The target, a VapC family toxin from a type II toxin-antitoxin system in Pseudomonadota, poses a problem of mixed chemistry. Its site sets greasy side chains among acids and arginines, and a binder must cover the former without stranding the latter away from water.

Target sequence: MRCLLDTHLLLRLLAAPERVPGSERERLQRGSVVFYSVASLREIALERSLGRLAFDPETVAGHAERGGFLRVGIEPRHVDQVARLPWQHRDPFDRLLVAQSIAEPLTLLTVDRQLGAYGSTVRVLAT

Starting binder, 63 residues: MTEKEFEDAVRARLAQQPFNGFQTKVWFDFILNLWRSLGGDPDPDELVKSALKANEDYLERRR

The predicted pose of the binder on its target:
């Protein structure tokens, strides 16, 4: 499975893996090509600048790649895809992740049940 | 305090967490980089506590 992590799942896998079910962690280790997006790094940078996270984007990227996760950059095609999404969700970072999942394609893995409304490209994990 | 003294104090605090070796490395790097970005001023006990809390609060806001 080729999958894209949302920002929360990325941070959980790096800093709090006990918050991800063991069966899901094992699936990601054994049969998946796992990606993270520069969009998540931008969200992390924003939250850190507001004092709401201690994580810095460079250190996240470094540990993610040491853990075998691959980086997806933001391309104009991804941004164009955002414009085609219905306004079910207002978080611009999540909308870009959904857009990337459609355009690549990748399966977006998330714990946010609201993102499941975007369709089959999104897989909502049990918490 | 020197950077080495800060590092040693942070390692002692993280050893009290139920973290595996990878988690410990991740958190150590984040806290050290945060301390540097704040001018090397904050107390290690307070910085570790506030960093753990801030990140937990972020994850909870996804509700």
């Amino acid at each position: 499975m080729r999958c894209l992590l949302d920002t929360h799942l990325l941070l959980r896998l790096l800093a709090a893996p006990e918050r991800v079910p063991g069966s899901e962690r094992e699936r990601l280790q054994r049969g998946s090509v796992v990606f993270y997006s520069v969009a998540s790094l931008r969200e992390i940078a924003l939250e850190r600048s507001l004092g709401r996270l201690a994580f810095d984007p460079e250190t996240v990227a470094g540990h993610a790649e040491r853990g075998g996760f691959l980086r997806v950059g933001i391309e104009p095609r991804h941004v164009d895809q955002v414009a085609r999404l219905p306004w079910q969700h207002r978080d611009p970072f999540d909308r870009l992740l959904v857009a990337q999942s459609i355009a690549e394609p990748l399966t977006l893995l998330t714990v946010d049940r609201q993102l499941g409304a975007y369709g089959s490209t999104v897989r909502v994990l049990a918490t | 305090m020197t950077e080495k003294e800060f590092e040693d104090a942070v390692r002692a605090r993280l050893a009290q967490q139920p973290f595996n070796g990878f988690q410990t490395k991740v958190w150590f790097d984040f806290i050290l980089n945060l301390w540097r970005s704040l001018g090397g001023d904050p107390d290690p006990d307070e910085l570790v506590k506030s960093a753990l809390k801030a990140n937990e609060d972020y994850l909870e806001r996804r509700r």

Every structure and binding effect here comes from computation rather than experiment. Each round mutates the reference, the best binder so far.

Problem: Will K25Q/F30I let the binder engage the target more strongly?

Solution: Yes, far more strongly, by prediction, and both mutations are kept. In binder helix 2, Q25 settles against target H63, which lysine only grazed. I30 still touches target F55 and T59 but trades V60 for A54. The compact isoleucine may fit better, though neither mutation is tested alone.

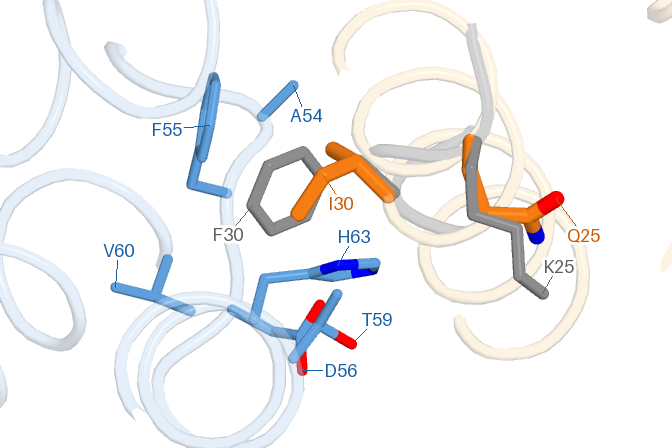
F30I and K25Q near target A54, F55, T59 and H63, with old side chains gray, new ones orange and target residues blue. These views use one predicted model apiece and draw its polar contacts as dashes; the text follows the consensus of the predictions, so the two can differ.

Problem: True or false: N33Q/Y58Q would favor binding relative to the reference.

Solution: False; predicted binding is far worse, with no reliable placement of the binder. In the reference, N33 hydrogen-bonds to target R48, and Y58 in helix 3 nestles among target H8, L11, E47 and L53. Glutamine probably cannot replace that broad ring.

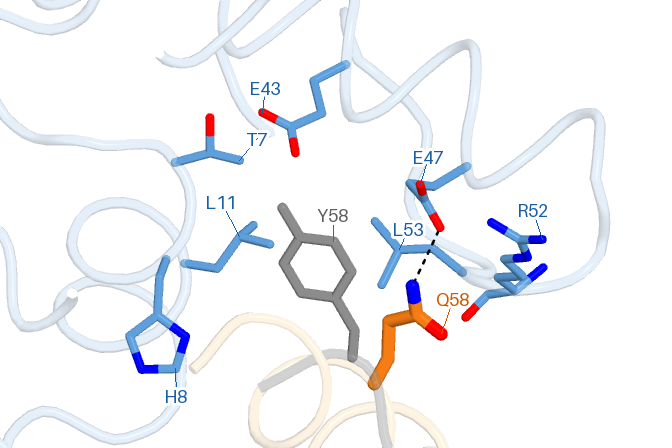
Y58Q near target H8, L11, E47 and L53.

Problem: Is the Q17E/N33H/A54Q/E60D version a better binder?

Solution: Yes, it is predicted to be better and becomes the reference. H33 keeps the hydrogen bond to target R48 and adds one to D56. Binder Q54 reaches the backbone of target G51 and A54, forming hydrogen bonds that alanine's methyl cannot. D60 retains the salt bridge to target R19, and binder position 17 stays clear. The added bonds plausibly explain the gain.

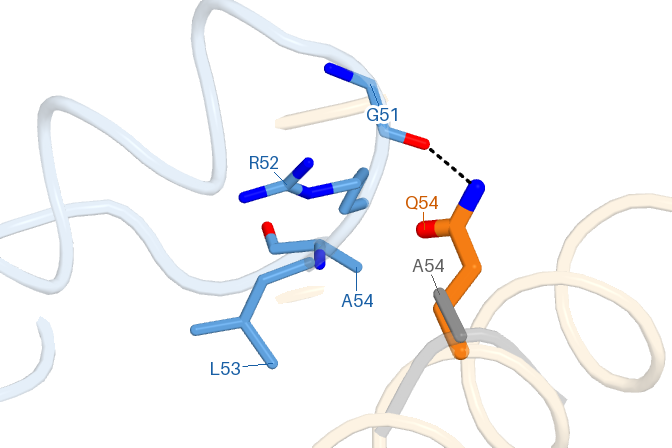
A54Q beside target G51, R52, L53 and A54.

Problem: Is W27F/H33S/Q54R/R63N a stronger binder or a weaker one?

Solution: Much weaker, the prediction says. F27 lacks the indole NH that bonded to the backbone of target A15, S33 loses target R48, and binder R54 drops glutamine's backbone bonds. A new hydrogen bond from N63 to target H8 apparently cannot compensate.

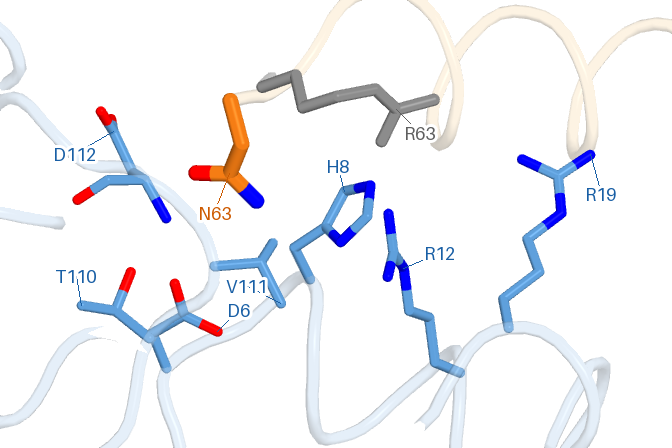
R63N near target H8, R12 and D112.

Problem: Will Y58F/R61G strengthen the binder's hold?

Solution: No, the predicted hold is about equal, and the reference stays. F58 occupies the same niche without tyrosine's hydrogen bond to target E43, while G61 gives up both a salt bridge to target E47 and repulsion from R52. The ring seems to matter more than its hydroxyl.

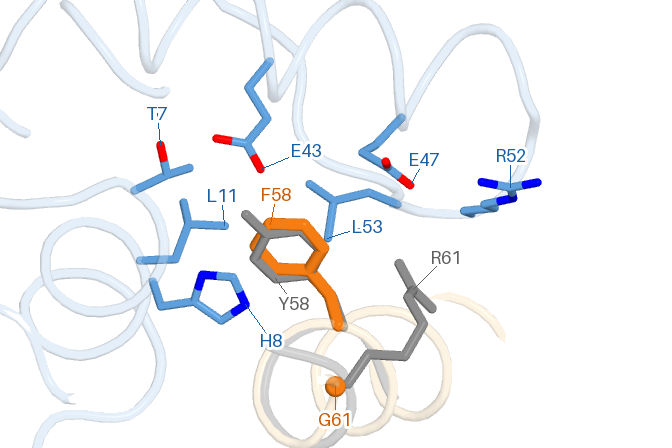
Y58F and R61G near target E43, E47 and R52.

Problem: True or false: G21P/Y58F would favor binding.

Solution: False; modelled binding is essentially unaffected. Binder position 21 makes no lasting contact either way, and F58 again lies against target H8, L11 and L53, supporting the idea that the hydroxyl is dispensable.

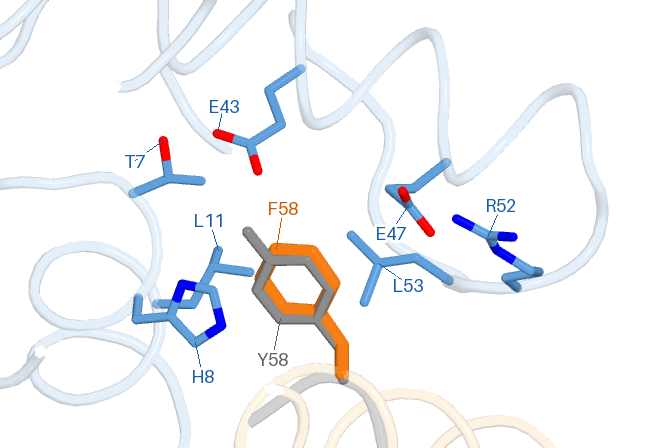
Y58F among target H8, L11, E43 and L53.

Problem: Does I30Y/H33F/D60Q/R63D make a better binder?

Solution: No, it is predicted to be far poorer, and its position is uncertain. Phenylalanine cannot make H33's hydrogen bonds, glutamine lacks D60's charge, and tyrosine may crowd the space I30 fills beside target F55. The blame cannot be divided.

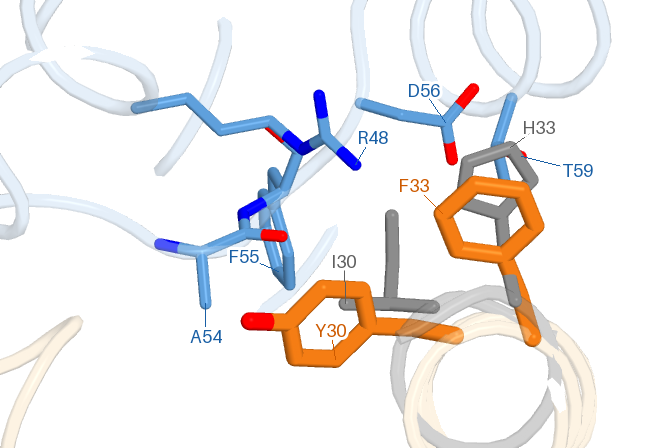
I30Y and H33F near target R48, F55 and D56.

Problem: Which describes F22Y/D29I/R62W/R63M, stronger or weaker?

Solution: Much weaker, as computed. Y22 hydrogen-bonds to the backbone of target H63 but leaves L14, and I29 loses aspartate's bond to that histidine. W62 forfeits salt bridges to target E43, D91 and D94, while M63 makes only glancing contact. The losses span both helices, so the cause is unresolved.

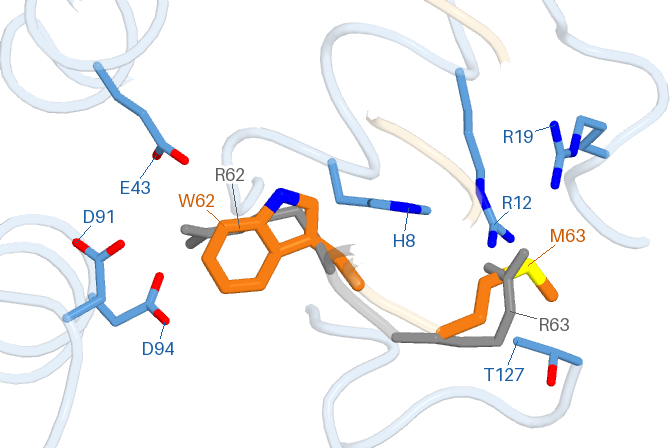
R62W and R63M near target H8, E43, D91 and D94.

Problem: Will L34Y/R63N engage the target more strongly?

Solution: No, about as strongly in the model. Y34 adds contact with target R48, and N63 removes a positive charge near target R12. Both sound helpful, and the contacts do not explain why nothing is gained.

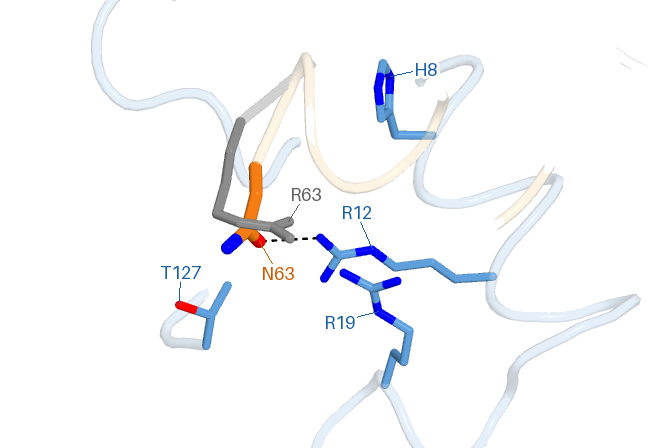
R63N near target H8, R12 and R19.

Problem: True or false: V26I/Y58R/R62N/R63L would favor binding.

Solution: False; it is predicted to disfavor binding sharply. I26 adds target A15, but N62 abandons the salt bridges and L63 only brushes the surface. R58 pairs with target E43 yet loses H8, L11 and E47, suggesting that a charge pair is a poor substitute for the ring.

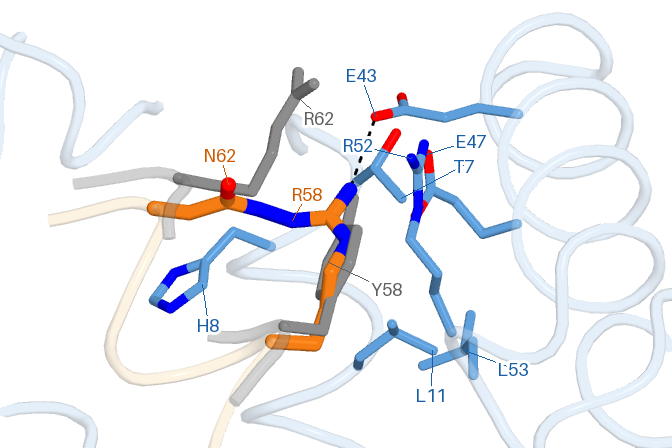
Y58R and R62N near target H8, L11 and E43.

Problem: Is the F22L/Q23R/A51E/L59P version the better binder?

Solution: No, it is expected to be far poorer, with no dependable binding geometry. In the reference, F22 covers target L14, Q23 hydrogen-bonds to target E18 and the A15 backbone, and L59 rests on target H8, R12 and R19. Proline may also distort helix 3.

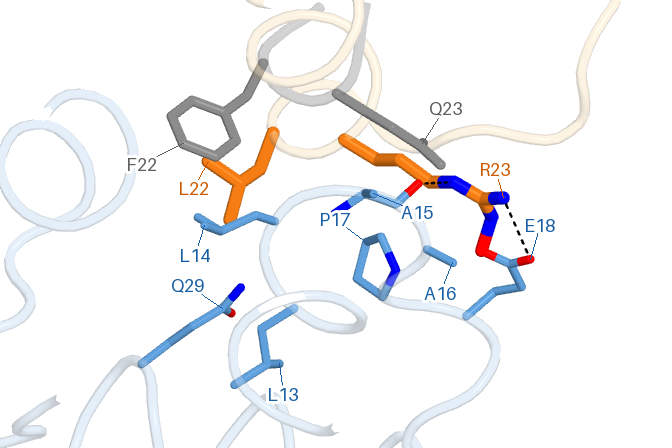
Q23R and F22L near target L14, A15 and E18.

Problem: Is E56R/R62I stronger or weaker than the reference?

Solution: Neither; predicted binding is equivalent. Binder position 56 only skims target R19 with either charge. I62 loses arginine's salt bridges at no apparent cost, perhaps because water competes well for these charges.

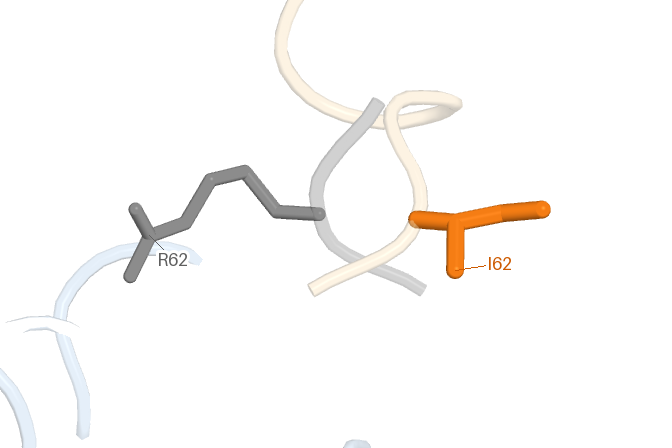
R62I, with the old binder laid onto the new pose and no target residue close enough to draw.

Problem: Will Y58N/L59I tighten the interaction?

Solution: No, it is predicted to be far weaker, and the binder cannot be placed reliably. Small, polar asparagine probably leaves target L11 and L53 uncovered, echoing Y58Q, although isoleucine's different branching beside target R12 could contribute.

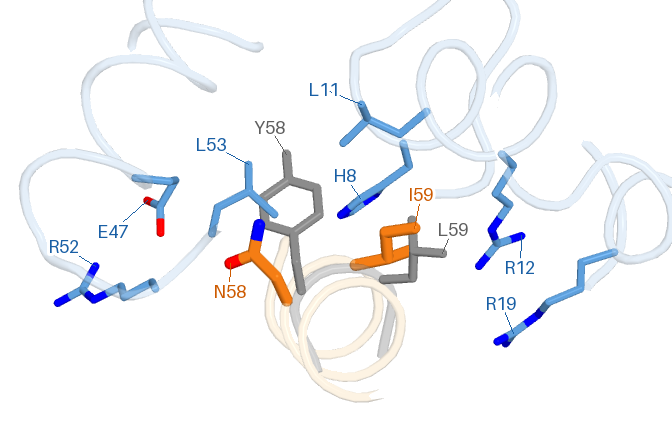
Y58N and L59I near target L11, R12 and L53.

Problem: True or false: N20Q/F22G/L34M/A51V would favor binding.

Solution: False; computed binding is worse. M34 adds target R48, V51 meets target A54, and Q20 stays clear. Glycine, however, surrenders F22's contacts with target L14 and H63 and may loosen helix 2. Binder H33 also loses its bond to target D56.

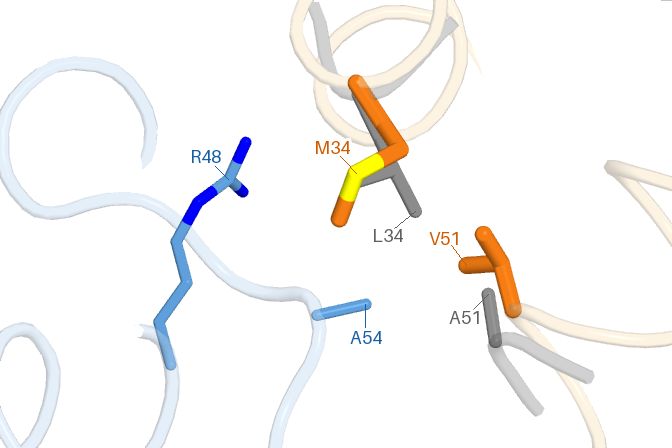
L34M and A51V near target R48 and A54.

Problem: Does Q23Y/V26M/D60H/R62L improve on the reference?

Solution: No, it is a far poorer binder by prediction. Y23 touches target L14 and P17 but loses glutamine's hydrogen bonds, while H60 and L62 shed their salt bridges. M26 reaches target F55, yet binder F22, Q25 and D29 lose contacts, suggesting that the extra bulk unsettles helix 2.

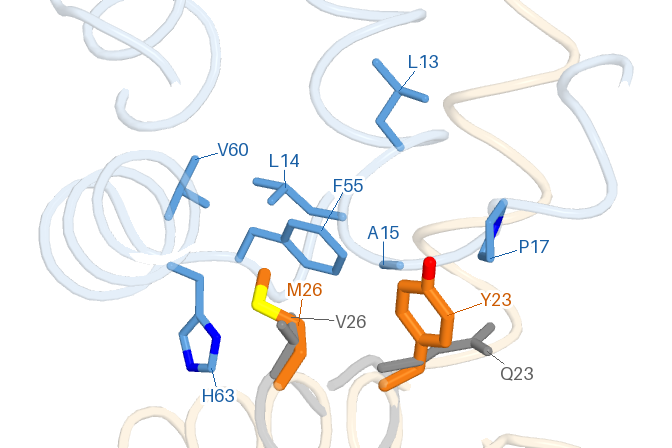
Q23Y and V26M near target L14, P17 and F55.

Problem: Would S37K/L59F/D60P/R63K bind more strongly or more weakly?

Solution: Much more weakly, the model indicates. K37 replaces a hydrogen bond to target R48 with a like charge, and P60 loses target R19 while possibly straining its helix. New contacts from binder F59 to target L11 and A16, and from K63 to target V111, seem insufficient.

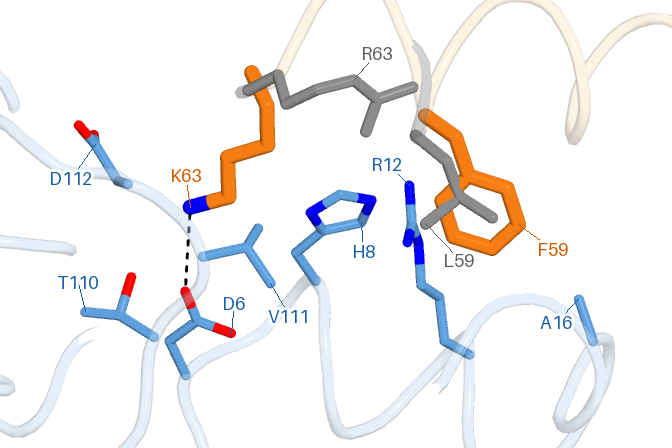
R63K and L59F near target R12, A16 and V111.

Problem: Will I30T/Q54F/L59Y/D60Y engage the target more strongly?

Solution: No, far less strongly, as predicted. T30 loses target T59, and binder Y59 trades target H8 for A16. F54 still lies along the target loop but without hydrogen bonds, and Y60 cannot form the R19 salt bridge. Rings seem ill suited to these polar partners.

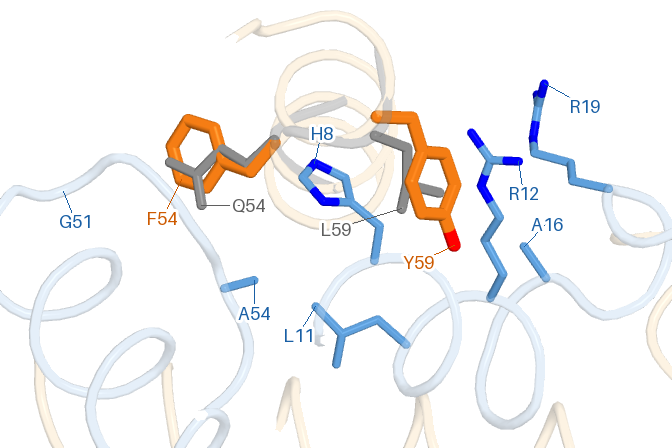
L59Y and Q54F near target H8, R19, G51 and A54.

Problem: True or false: F22H/V26I/W27M/L59W would favor binding.

Solution: False; expected binding is worse. I26 and W59 both reach target F55, but H22 and M27 lose steady contact altogether. The original rings probably seat helix 2 against target L14 and A15 in a way that bulk elsewhere cannot replace.

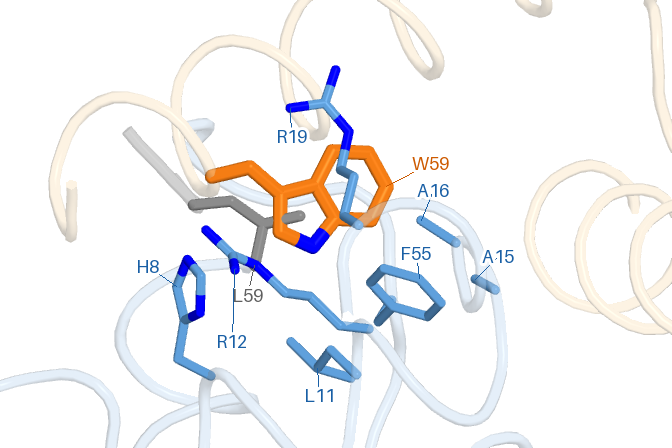
L59W near target R12, A16, R19 and F55.

Problem: Is I30F/N55K/Y58F/R61G a better binder?

Solution: No, the prediction is far poorer. Y58F/R61G was neutral earlier, so suspicion falls on I30F and N55K. K55 still touches target F55, while F30 swaps target A54 back for V60. Binder Q23 and Q25 also lose contacts, perhaps because the larger ring shifts helix 2.

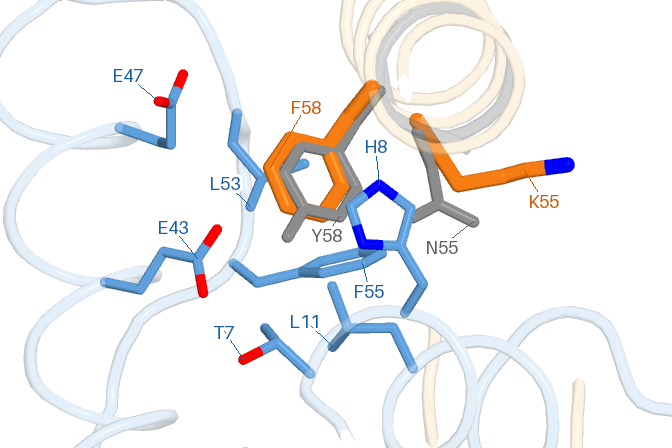
Y58F and N55K near target L11, L53 and F55.

The best design carries K25Q/F30I and Q17E/N33H/A54Q/E60D. It is predicted to bind far better than the start, with a confidently modelled interface.

Final binder: MTEKEFEDAVRARLAQEPFNGFQTQVWFDIILHLWRSLGGDPDPDELVKSALKQNEDYLDRRR

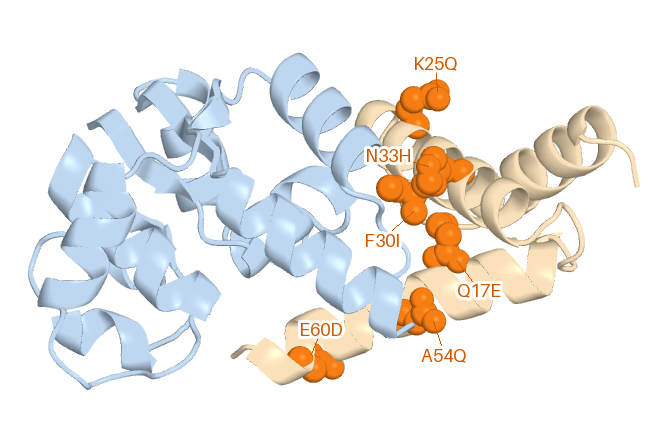
The final complex, with the target pale blue, the binder pale orange and side chains changed from the start as orange spheres.

Most mutations came in groups, so the lessons are inferences. The predictions favor an aromatic ring at binder position 58, tyrosine or phenylalanine, against target H8, L11 and L53, with leucine beside it at 59. In helix 2 they favor F22 and W27 over target L14 and A15, and compact I30 against target F55.

Around these, the predictions favor well-placed polar groups: binder Q23 and Q54 for exposed target backbone, Q25 and D29 beside target H63, H33 for target R48 and D56, and an acid at 60 for target R19. Binder positions 61 to 63 appear more forgiving. Changes to avoid include replacing the ring at 58 with a polar side chain, trading backbone hydrogen bonds for bulk, placing lysine beside target R48, and putting proline at binder position 59 or 60.